The binder covers a target surface made of an extended N-terminal tail, the helix that follows it, a second helix alongside, and nearby loop phenylalanines. The target is an HTH dtxR-type domain-containing protein from Bacillota, and the design is a 64-residue minibinder.

Target sequence: MKLHASGEDYLEAILMLQKKSGMVRSVDLARHMGFSKPSISHAVGVLRDGGFLTVDKDGFLHLTDIGREIAEKIYERHRFFTEQLVAAGVDQETAEQDACRIEHAISEESFQKLKDALRKEGDDMGN

Starting binder: EAKLYPEGGNFFTLEYDGDEYILQAIYNEDTDEYDVDLFFSTADDDDEETIEFLKEVVKEYLKQ

Predicted complex (target, then binder):
Amino acid sequence: MKLHASGEDYLEAILMLQKKSGMVRSVDLARHMGFSKPSISHAVGVLRDGGFLTVDKDGFLHLTDIGREIAEKIYERHRFFTEQLVAAGVDQETAEQDACRIEHAISEESFQKLKDALRKEGDDMGN
Amino acid sequence: EAKLYPEGGNFFTLEYDGDEYILQAIYNEDTDEYDVDLFFSTADDDDEETIEFLKEVVKEYLKQ
């Protein structure tokens, strides 16, 4: 059983909205992601049944420990790649679009090693 | 032989070779085509040939 890139985007979006607003409903997710209510309803149902989120009696979405772990990893990758691309001279909008694609494709091992390699380059340069 | 079940909201469940695959189709206005992405699967491994086949099944369904 495996959640893939499309499903990870939903978890990341929920995390971002939670950090911003604290309480997230399906309508907030629909507005943020630009998807229809039937799309959000189906996605939330699959994610709930898979154990990545729960929906309380008031309709608020809550990430489970597993769902949050996935969302946090994807969010960290998103921020990292966006920042690196902007630092390299890519405009903000393009950097975010590219980061969205890279964040799902890279393995956790490769991501961590890339981060470590870039820190060593900065340390070696002495600035 | 894939069995396709539309779910609403351009989600599709496909049953193939004993596994379940859930795909989401998103219309791309720039290319005037659907981009189909894998959302969830029960498969133990990610066979890229199978995934691409299932994406094409969804795309062909949407052309009807």

The binder's fourth strand, including L38 to S41, forms backbone hydrogen bonds along the target's N-terminus, while side chains from several strands rest on the helices. Each round makes substitutions in the current lead, the best binder so far. All structures and outcomes here come from calculation and would have to be confirmed in the laboratory.

## Round 1: G9L+I22A+L38S+F40W

Binder G9 makes a backbone hydrogen bond to target S39, I22 touches target V46, L38 meets target H4 and S6, and F40 covers target M1, K2, L3 and V46. What happens when all four change?

Prediction: Binding is expected to be much weaker, and the starting design remains the lead. No reliable bound arrangement emerges, so the loss cannot be traced to any one substitution.

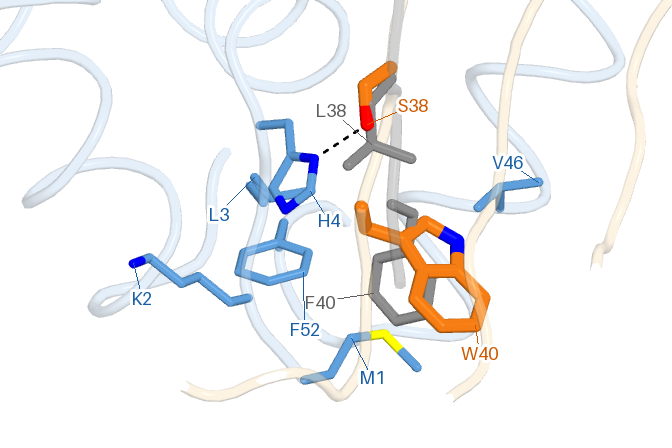
F40W and L38S near target M1, L3, H4 and V46, with old side chains gray, new ones orange and target residues blue. The close-ups each come from a single predicted structure, whose polar contacts are dashed; the text goes by what most predictions agree on, which may be fewer bonds.

## Round 2: G8E

Binder G8, in the first strand, only grazes target P38 and H42. Does giving it an acidic side chain matter?

Prediction: G8E is expected to enhance affinity and joins the current lead. E8 stays just as marginally in touch with those residues, so the contacts do not explain the gain.

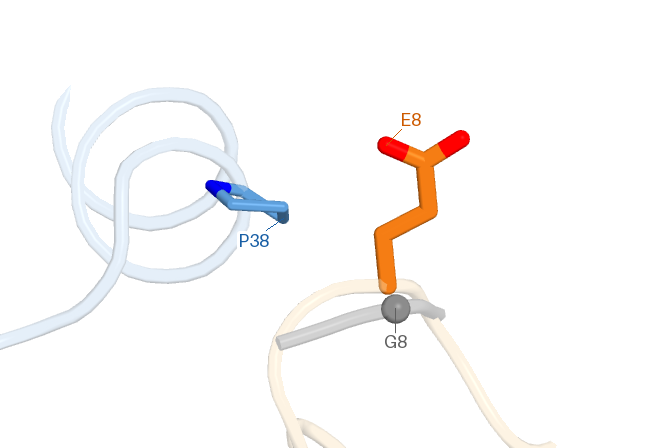
G8E beside target P38.

## Round 3: S41R

Binder S41 pairs its backbone with target K2 and hydrogen-bonds to target H4. How does a long, positive arginine compare?

Prediction: The calculation disfavors it, and serine stays. R41 preserves the backbone pairing but loses the bond to the histidine, which suggests that a short hydroxyl side chain is better placed for this partner.

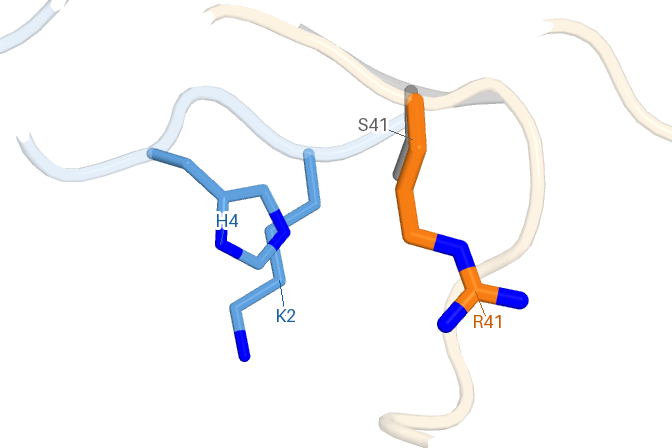
S41R with target K2 and H4.

## Round 4: T42S

Binder T42 sits in a loop, brushing target M1. What does removing its methyl group do?

Prediction: The substitution is predicted to be neutral and is not carried forward. S42 makes the same faint contact, so the methyl probably contributes little.

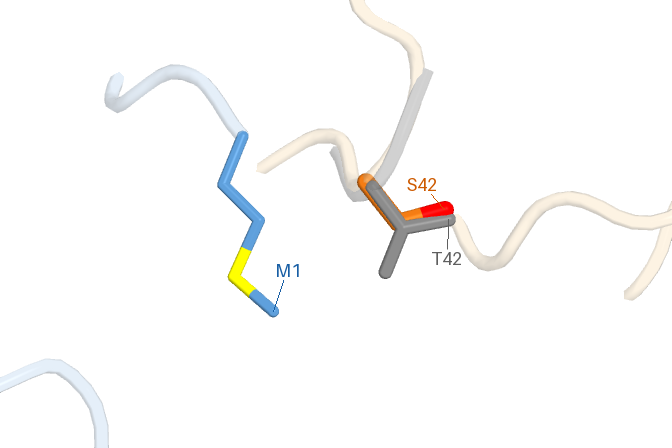
T42S next to target M1.

## Round 5: F39W

Binder F39 pairs its backbone with target H4 and sets its ring between the helices, against target S6, G7, Y10, A43, V46 and L47. How does a larger aromatic fare here?

Prediction: F39W is expected to reduce affinity sharply, so phenylalanine is retained. The model no longer places the binder with confidence. The pocket is probably too snug for tryptophan's fused rings.

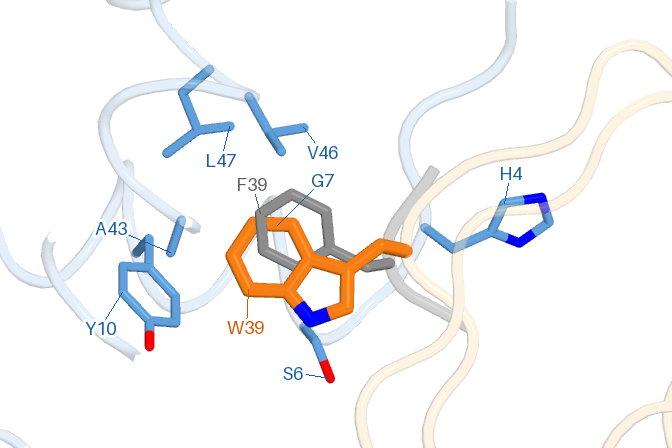
F39W among target G7, Y10, A43, V46 and L47.

## Round 6: D44E

Binder D44, in a loop, lies just within reach of target K2. Does lengthening the acid change anything?

Prediction: Computed binding is about the same, and the lead keeps D44. E44 has no persistent target contact, implying that the original one was dispensable.

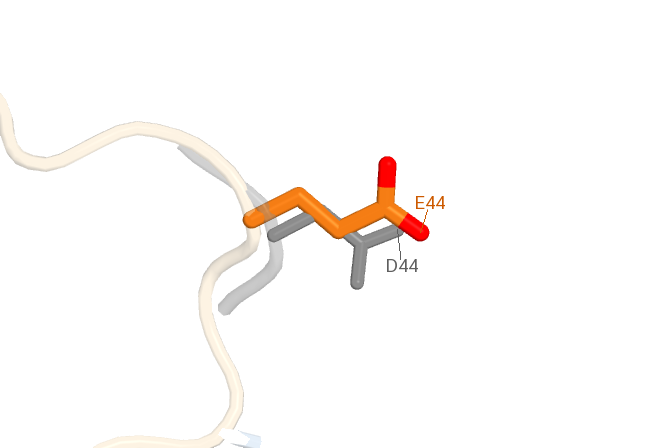
D44E, with no target residue near enough to be shown.

## Round 7: F40M

In the current lead, binder F40 lies against target M1, K2, L3, V46 and F52. What follows if a flexible methionine replaces the ring?

Prediction: F40M is favored by the calculation and is carried forward with G8E. M40 gives up target K2 but keeps the hydrophobic partners. A slimmer, nonpolar side chain may settle between tail and helix more easily than a rigid ring.

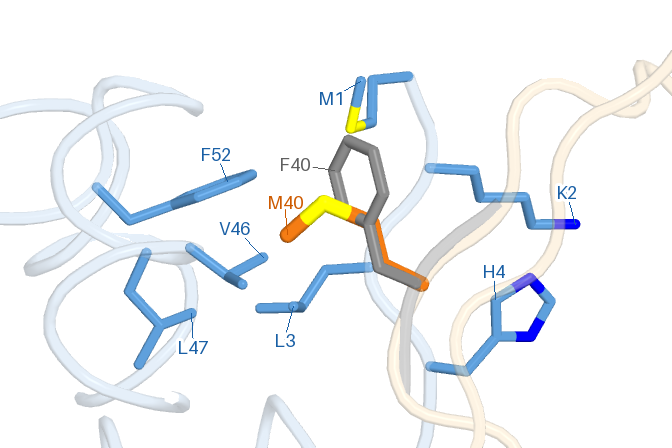
F40M amid target M1, K2, L3, V46 and F52.

## Round 8: E7Y+D37E+M40E+D46Y

Binder E7 rests on target H42, D37 skims target S6, M40 occupies the hydrophobic patch, and D46 forms a salt bridge with target K2. What comes of redistributing these charges?

Prediction: Modelled binding is far weaker, and the set is dropped. Y7 and E37 keep the earlier contacts, Y46 trades the salt bridge for packing and a hydrogen bond with target H4, and E40 loses target V46 and F52. A charge in the hydrophobic patch is a plausible cost, though it is not isolated here.

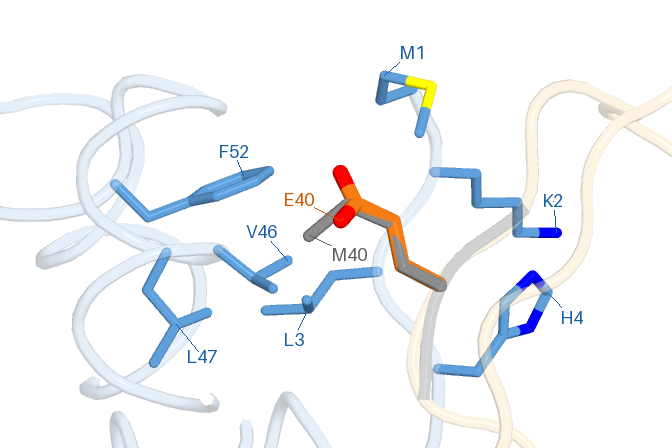
M40E near target M1, L3, V46 and F52.

## Round 9: G9Q+I22L+M40L+A43E

Binder G9 bonds to target S39, I22 and M40 share target V46, and the binder's A43 grazes target K2. How do two leucines and two polar loop residues perform?

Prediction: The combination is strongly disfavored by the calculation, leaving the lead unchanged. Q9 contacts target P38 and hydrogen-bonds to target S39, L22 and E43 behave like their predecessors, and L40 loses target V46. Elsewhere, binder E7, F11 and Q24 stop packing against target H42, S39 and Y10, respectively, so the sheet may have shifted on the helices.

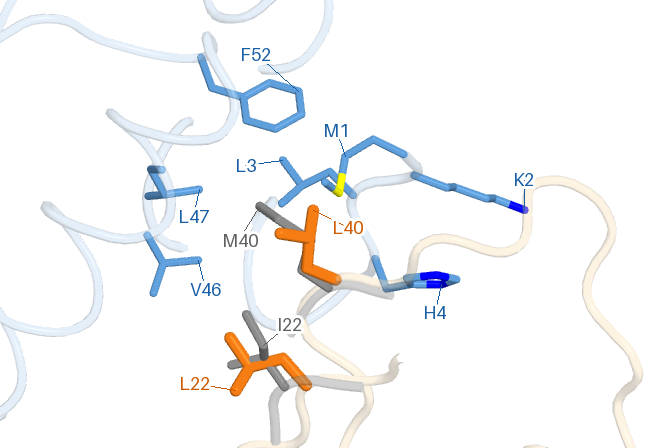
M40L and I22L around target L3, V46 and F52.

## Round 10: Q24M+L38E+F39Y+A43Q

Binder Q24 hydrogen-bonds to target S6 and Y10, L38 meets target H4 and pairs with the target S6 backbone, F39 fills the pocket, and binder A43 brushes target K2. What is the effect of replacing them together?

Prediction: A large drop in affinity is expected, and none is kept. Y39 stays in the pocket and adds a hydrogen bond to the target A43 backbone, E38 bonds to target H4, and Q43 remains peripheral. However, M24 merely leans on target S6 and F35, and E38 loses the backbone pairing. The lost hydrogen bonds may outweigh the new ones.

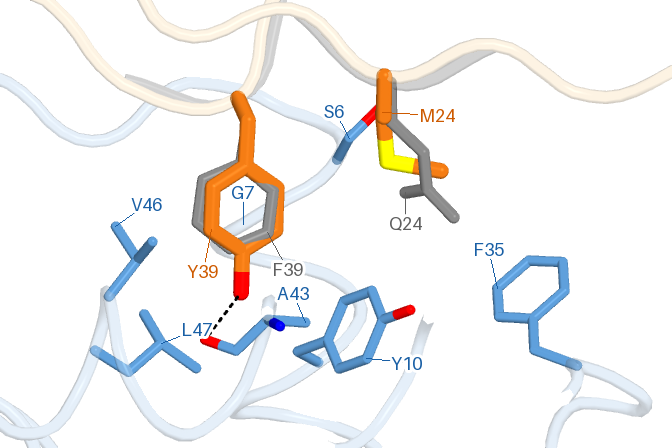
F39Y and Q24M with target S6, Y10, F35 and A43.

## Round 11: E7Q+I22M+F39K+D46E

Binder E7, I22 and D46 engage target H42, V46 and K2, respectively, while binder F39 sits between the helices. What do three similar residues and a lysine do in their place?

Prediction: The set is predicted to be highly deleterious and is discarded. Its binding position is too uncertain to describe. Burying lysine's charge in a largely nonpolar pocket is a likely problem, although the other changes could contribute.

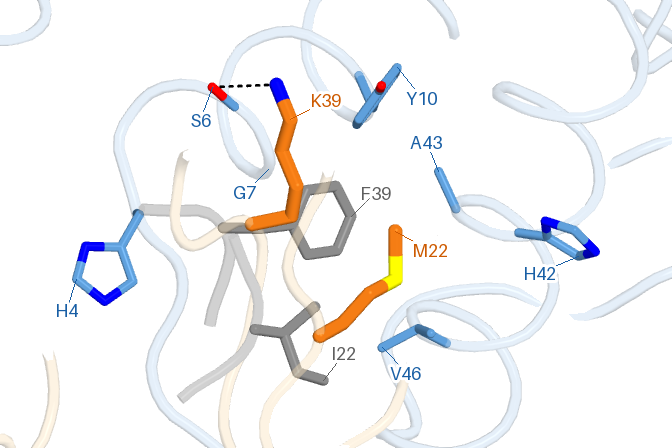
F39K and I22M near target Y10, H42, A43 and V46.

## Round 12: D37E

Binder D37, on the fourth strand, makes only glancing contact with target S6. What does glutamate do here on its own?

Prediction: Affinity is expected to hold steady, and D37 stays. E37 is equally peripheral, which suggests that this substitution alone did not drive the loss in round 8.

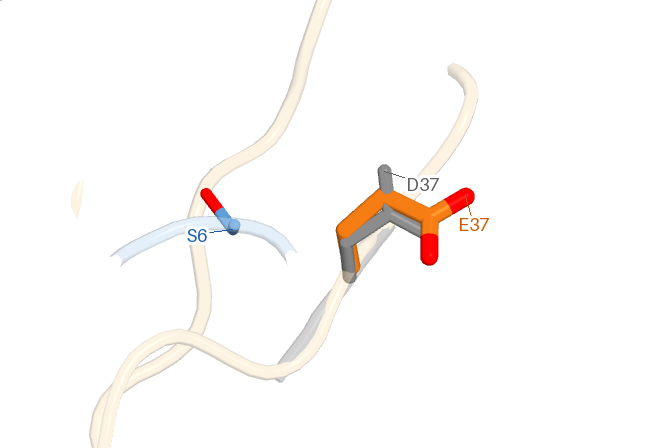
D37E beside target S6.

## Round 13: S41P

Binder S41 holds the target K2 backbone and bonds to target H4. How does the strand respond to proline?

Prediction: Computed binding is much weaker, so the lead keeps serine. P41 makes no lasting contact with the target. Proline lacks both the hydroxyl and a backbone NH, which may explain why it costs more than arginine, where the backbone pairing survives.

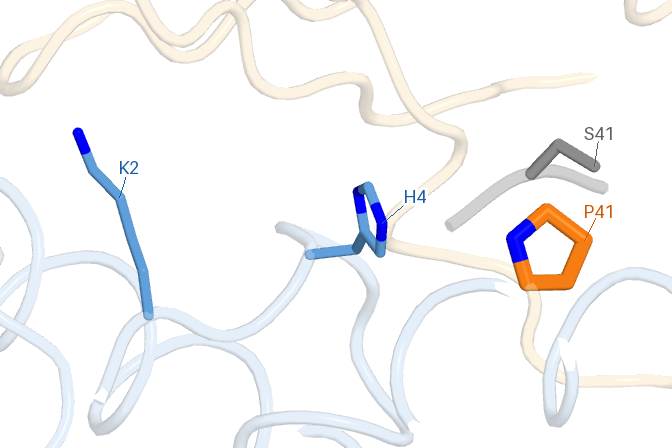
S41P alongside target K2 and H4.

## Round 14: G9L

Binder G9 reaches target S39 through a backbone hydrogen bond from its loop. What if leucine here is the only change?

Prediction: G9L is expected to reduce affinity greatly and is not adopted. L9 keeps that bond and touches target P38, but binder E7 loses target H42, as it does in the design containing Q9. A bulky side chain may distort the loop or push its neighbors off the helix.

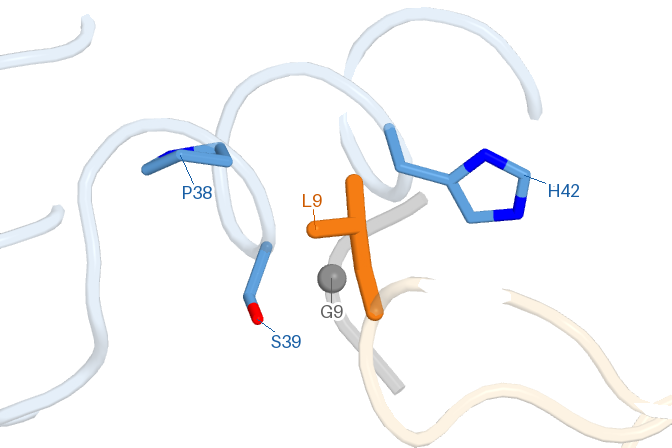
G9L near target P38, S39 and H42.

## Round 15: E15Y+E20K+T42S+D44E

Binder E15 and E20, on the second and third strands, have no stable target contacts, while binder T42 now rests on target M1 and binder D44 grazes target K2. What do these outlying substitutions do together?

Prediction: They are predicted to be beneficial, and all four enter the current lead. K20 lies against target M1, S42 and E44 make only light contact, and Y15 stays off the target. Binder N10 takes over from G9 in hydrogen bonding to target S39, and binder Q24 gains target F35. T42S and D44E are each neutral in an earlier lead, which points toward E15Y or E20K, but neither is tested alone.

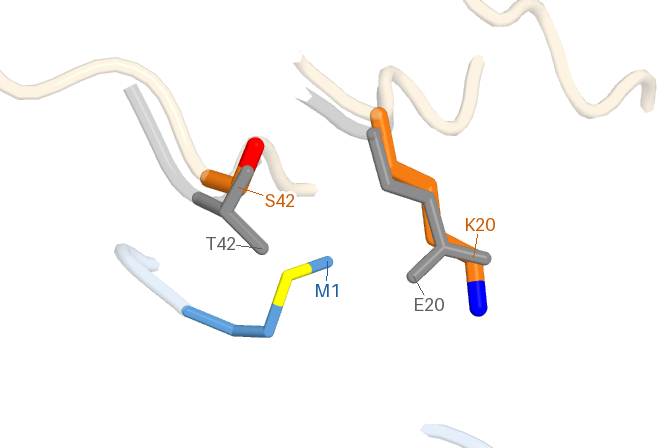
T42S and E20K around target M1.

## Round 16: Q24G

Binder Q24, on the third strand, hydrogen-bonds to target S6 and Y10 and lies against target Y10 and F35. What happens without its side chain?

Prediction: Binding is predicted to be weaker, and glutamine is retained. G24 loses these contacts, and the bond to target S39 reverts from binder N10 to G9. Glutamine probably supplies useful reach and polarity, and glycine may also loosen the strand.

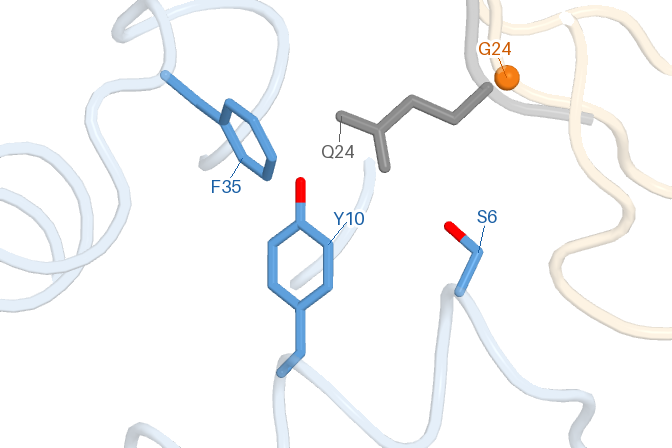
Q24G with target S6, Y10 and F35.

## Round 17: M40Y

Binder M40 touches target M1, L3, V46 and F52. How does a ring bearing a hydroxyl suit this patch?

Prediction: The calculation heavily disfavors M40Y, so methionine stays. Y40 retains only target M1, and target S39 again switches from binder N10 to G9. Tyrosine's rigid bulk and polar tip probably keep it out of the patch.

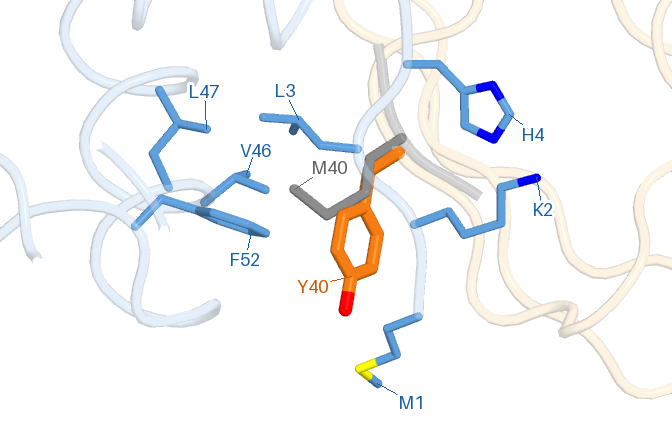
M40Y near target M1, L3, V46 and F52.

## Round 18: M40A

Binder M40 spans from target M1 and L3 to target V46 and F52. What if it shrinks to a methyl group?

Prediction: M40A is predicted to be neutral, and the lead is unchanged. A40 touches only target M1 and L3. Methionine's longer reach thus seems optional, and its advantage over phenylalanine may come from relieving crowding.

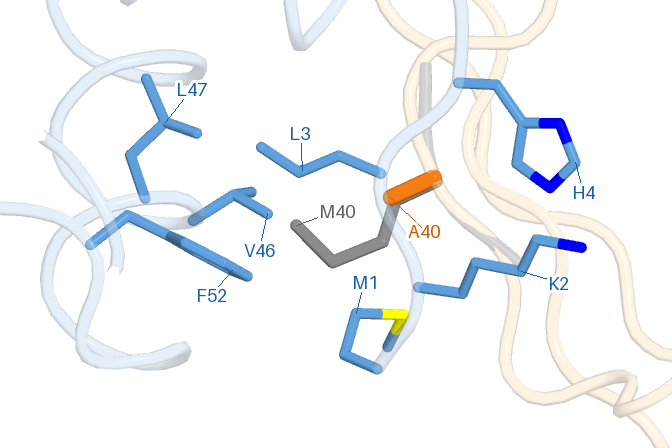
M40A amid target M1, L3, V46 and F52.

## The resulting design

The best design is the lead from round 15, carrying G8E+E15Y+E20K+F40M+T42S+D44E. Its predicted binding is much stronger than that of the starting design, and its interface is modelled with confidence.

Final binder: EAKLYPEEGNFFTLYYDGDKYILQAIYNEDTDEYDVDLFMSSAEDDDEETIEFLKEVVKEYLKQ

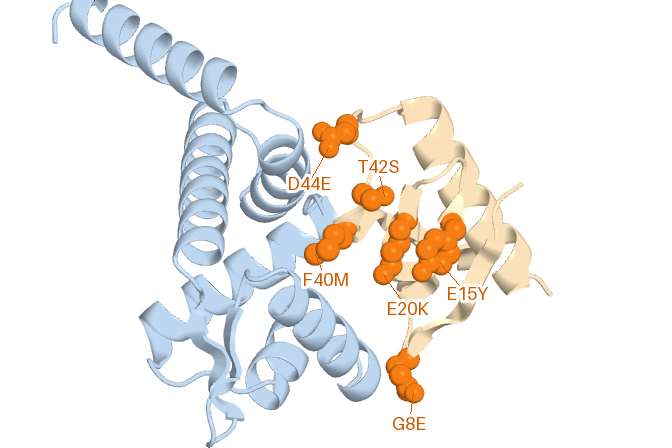
The final complex, with the target pale blue, the binder pale orange and side chains that differ from the start as orange spheres.

The predictions favor a binder whose L38, F39 and S41 pair their backbones with target S6, H4 and K2. Along that binder strand, they favor phenylalanine at 39 for the pocket between the helices, a flexible or small nonpolar residue at 40 (methionine or alanine), and serine at 41 to bond with target H4. Around it, they favor glutamine at binder position 24 for target S6 and Y10, and glycine at binder position 9. Binder E7, N10, F11, K20, I22 and I26 complete the interface, though their individual preferences are not isolated, and glutamate at 8 helps for no evident reason.

Conservative changes at binder positions 37, 42 and 44 make little computed difference on their own. The calculations argue against tryptophan at 39, aromatic rings at 40, arginine or especially proline at 41, glycine at 24 and bulk at 9. Charges at 39 or 40 also look unfavorable, although that evidence comes only from combined substitutions.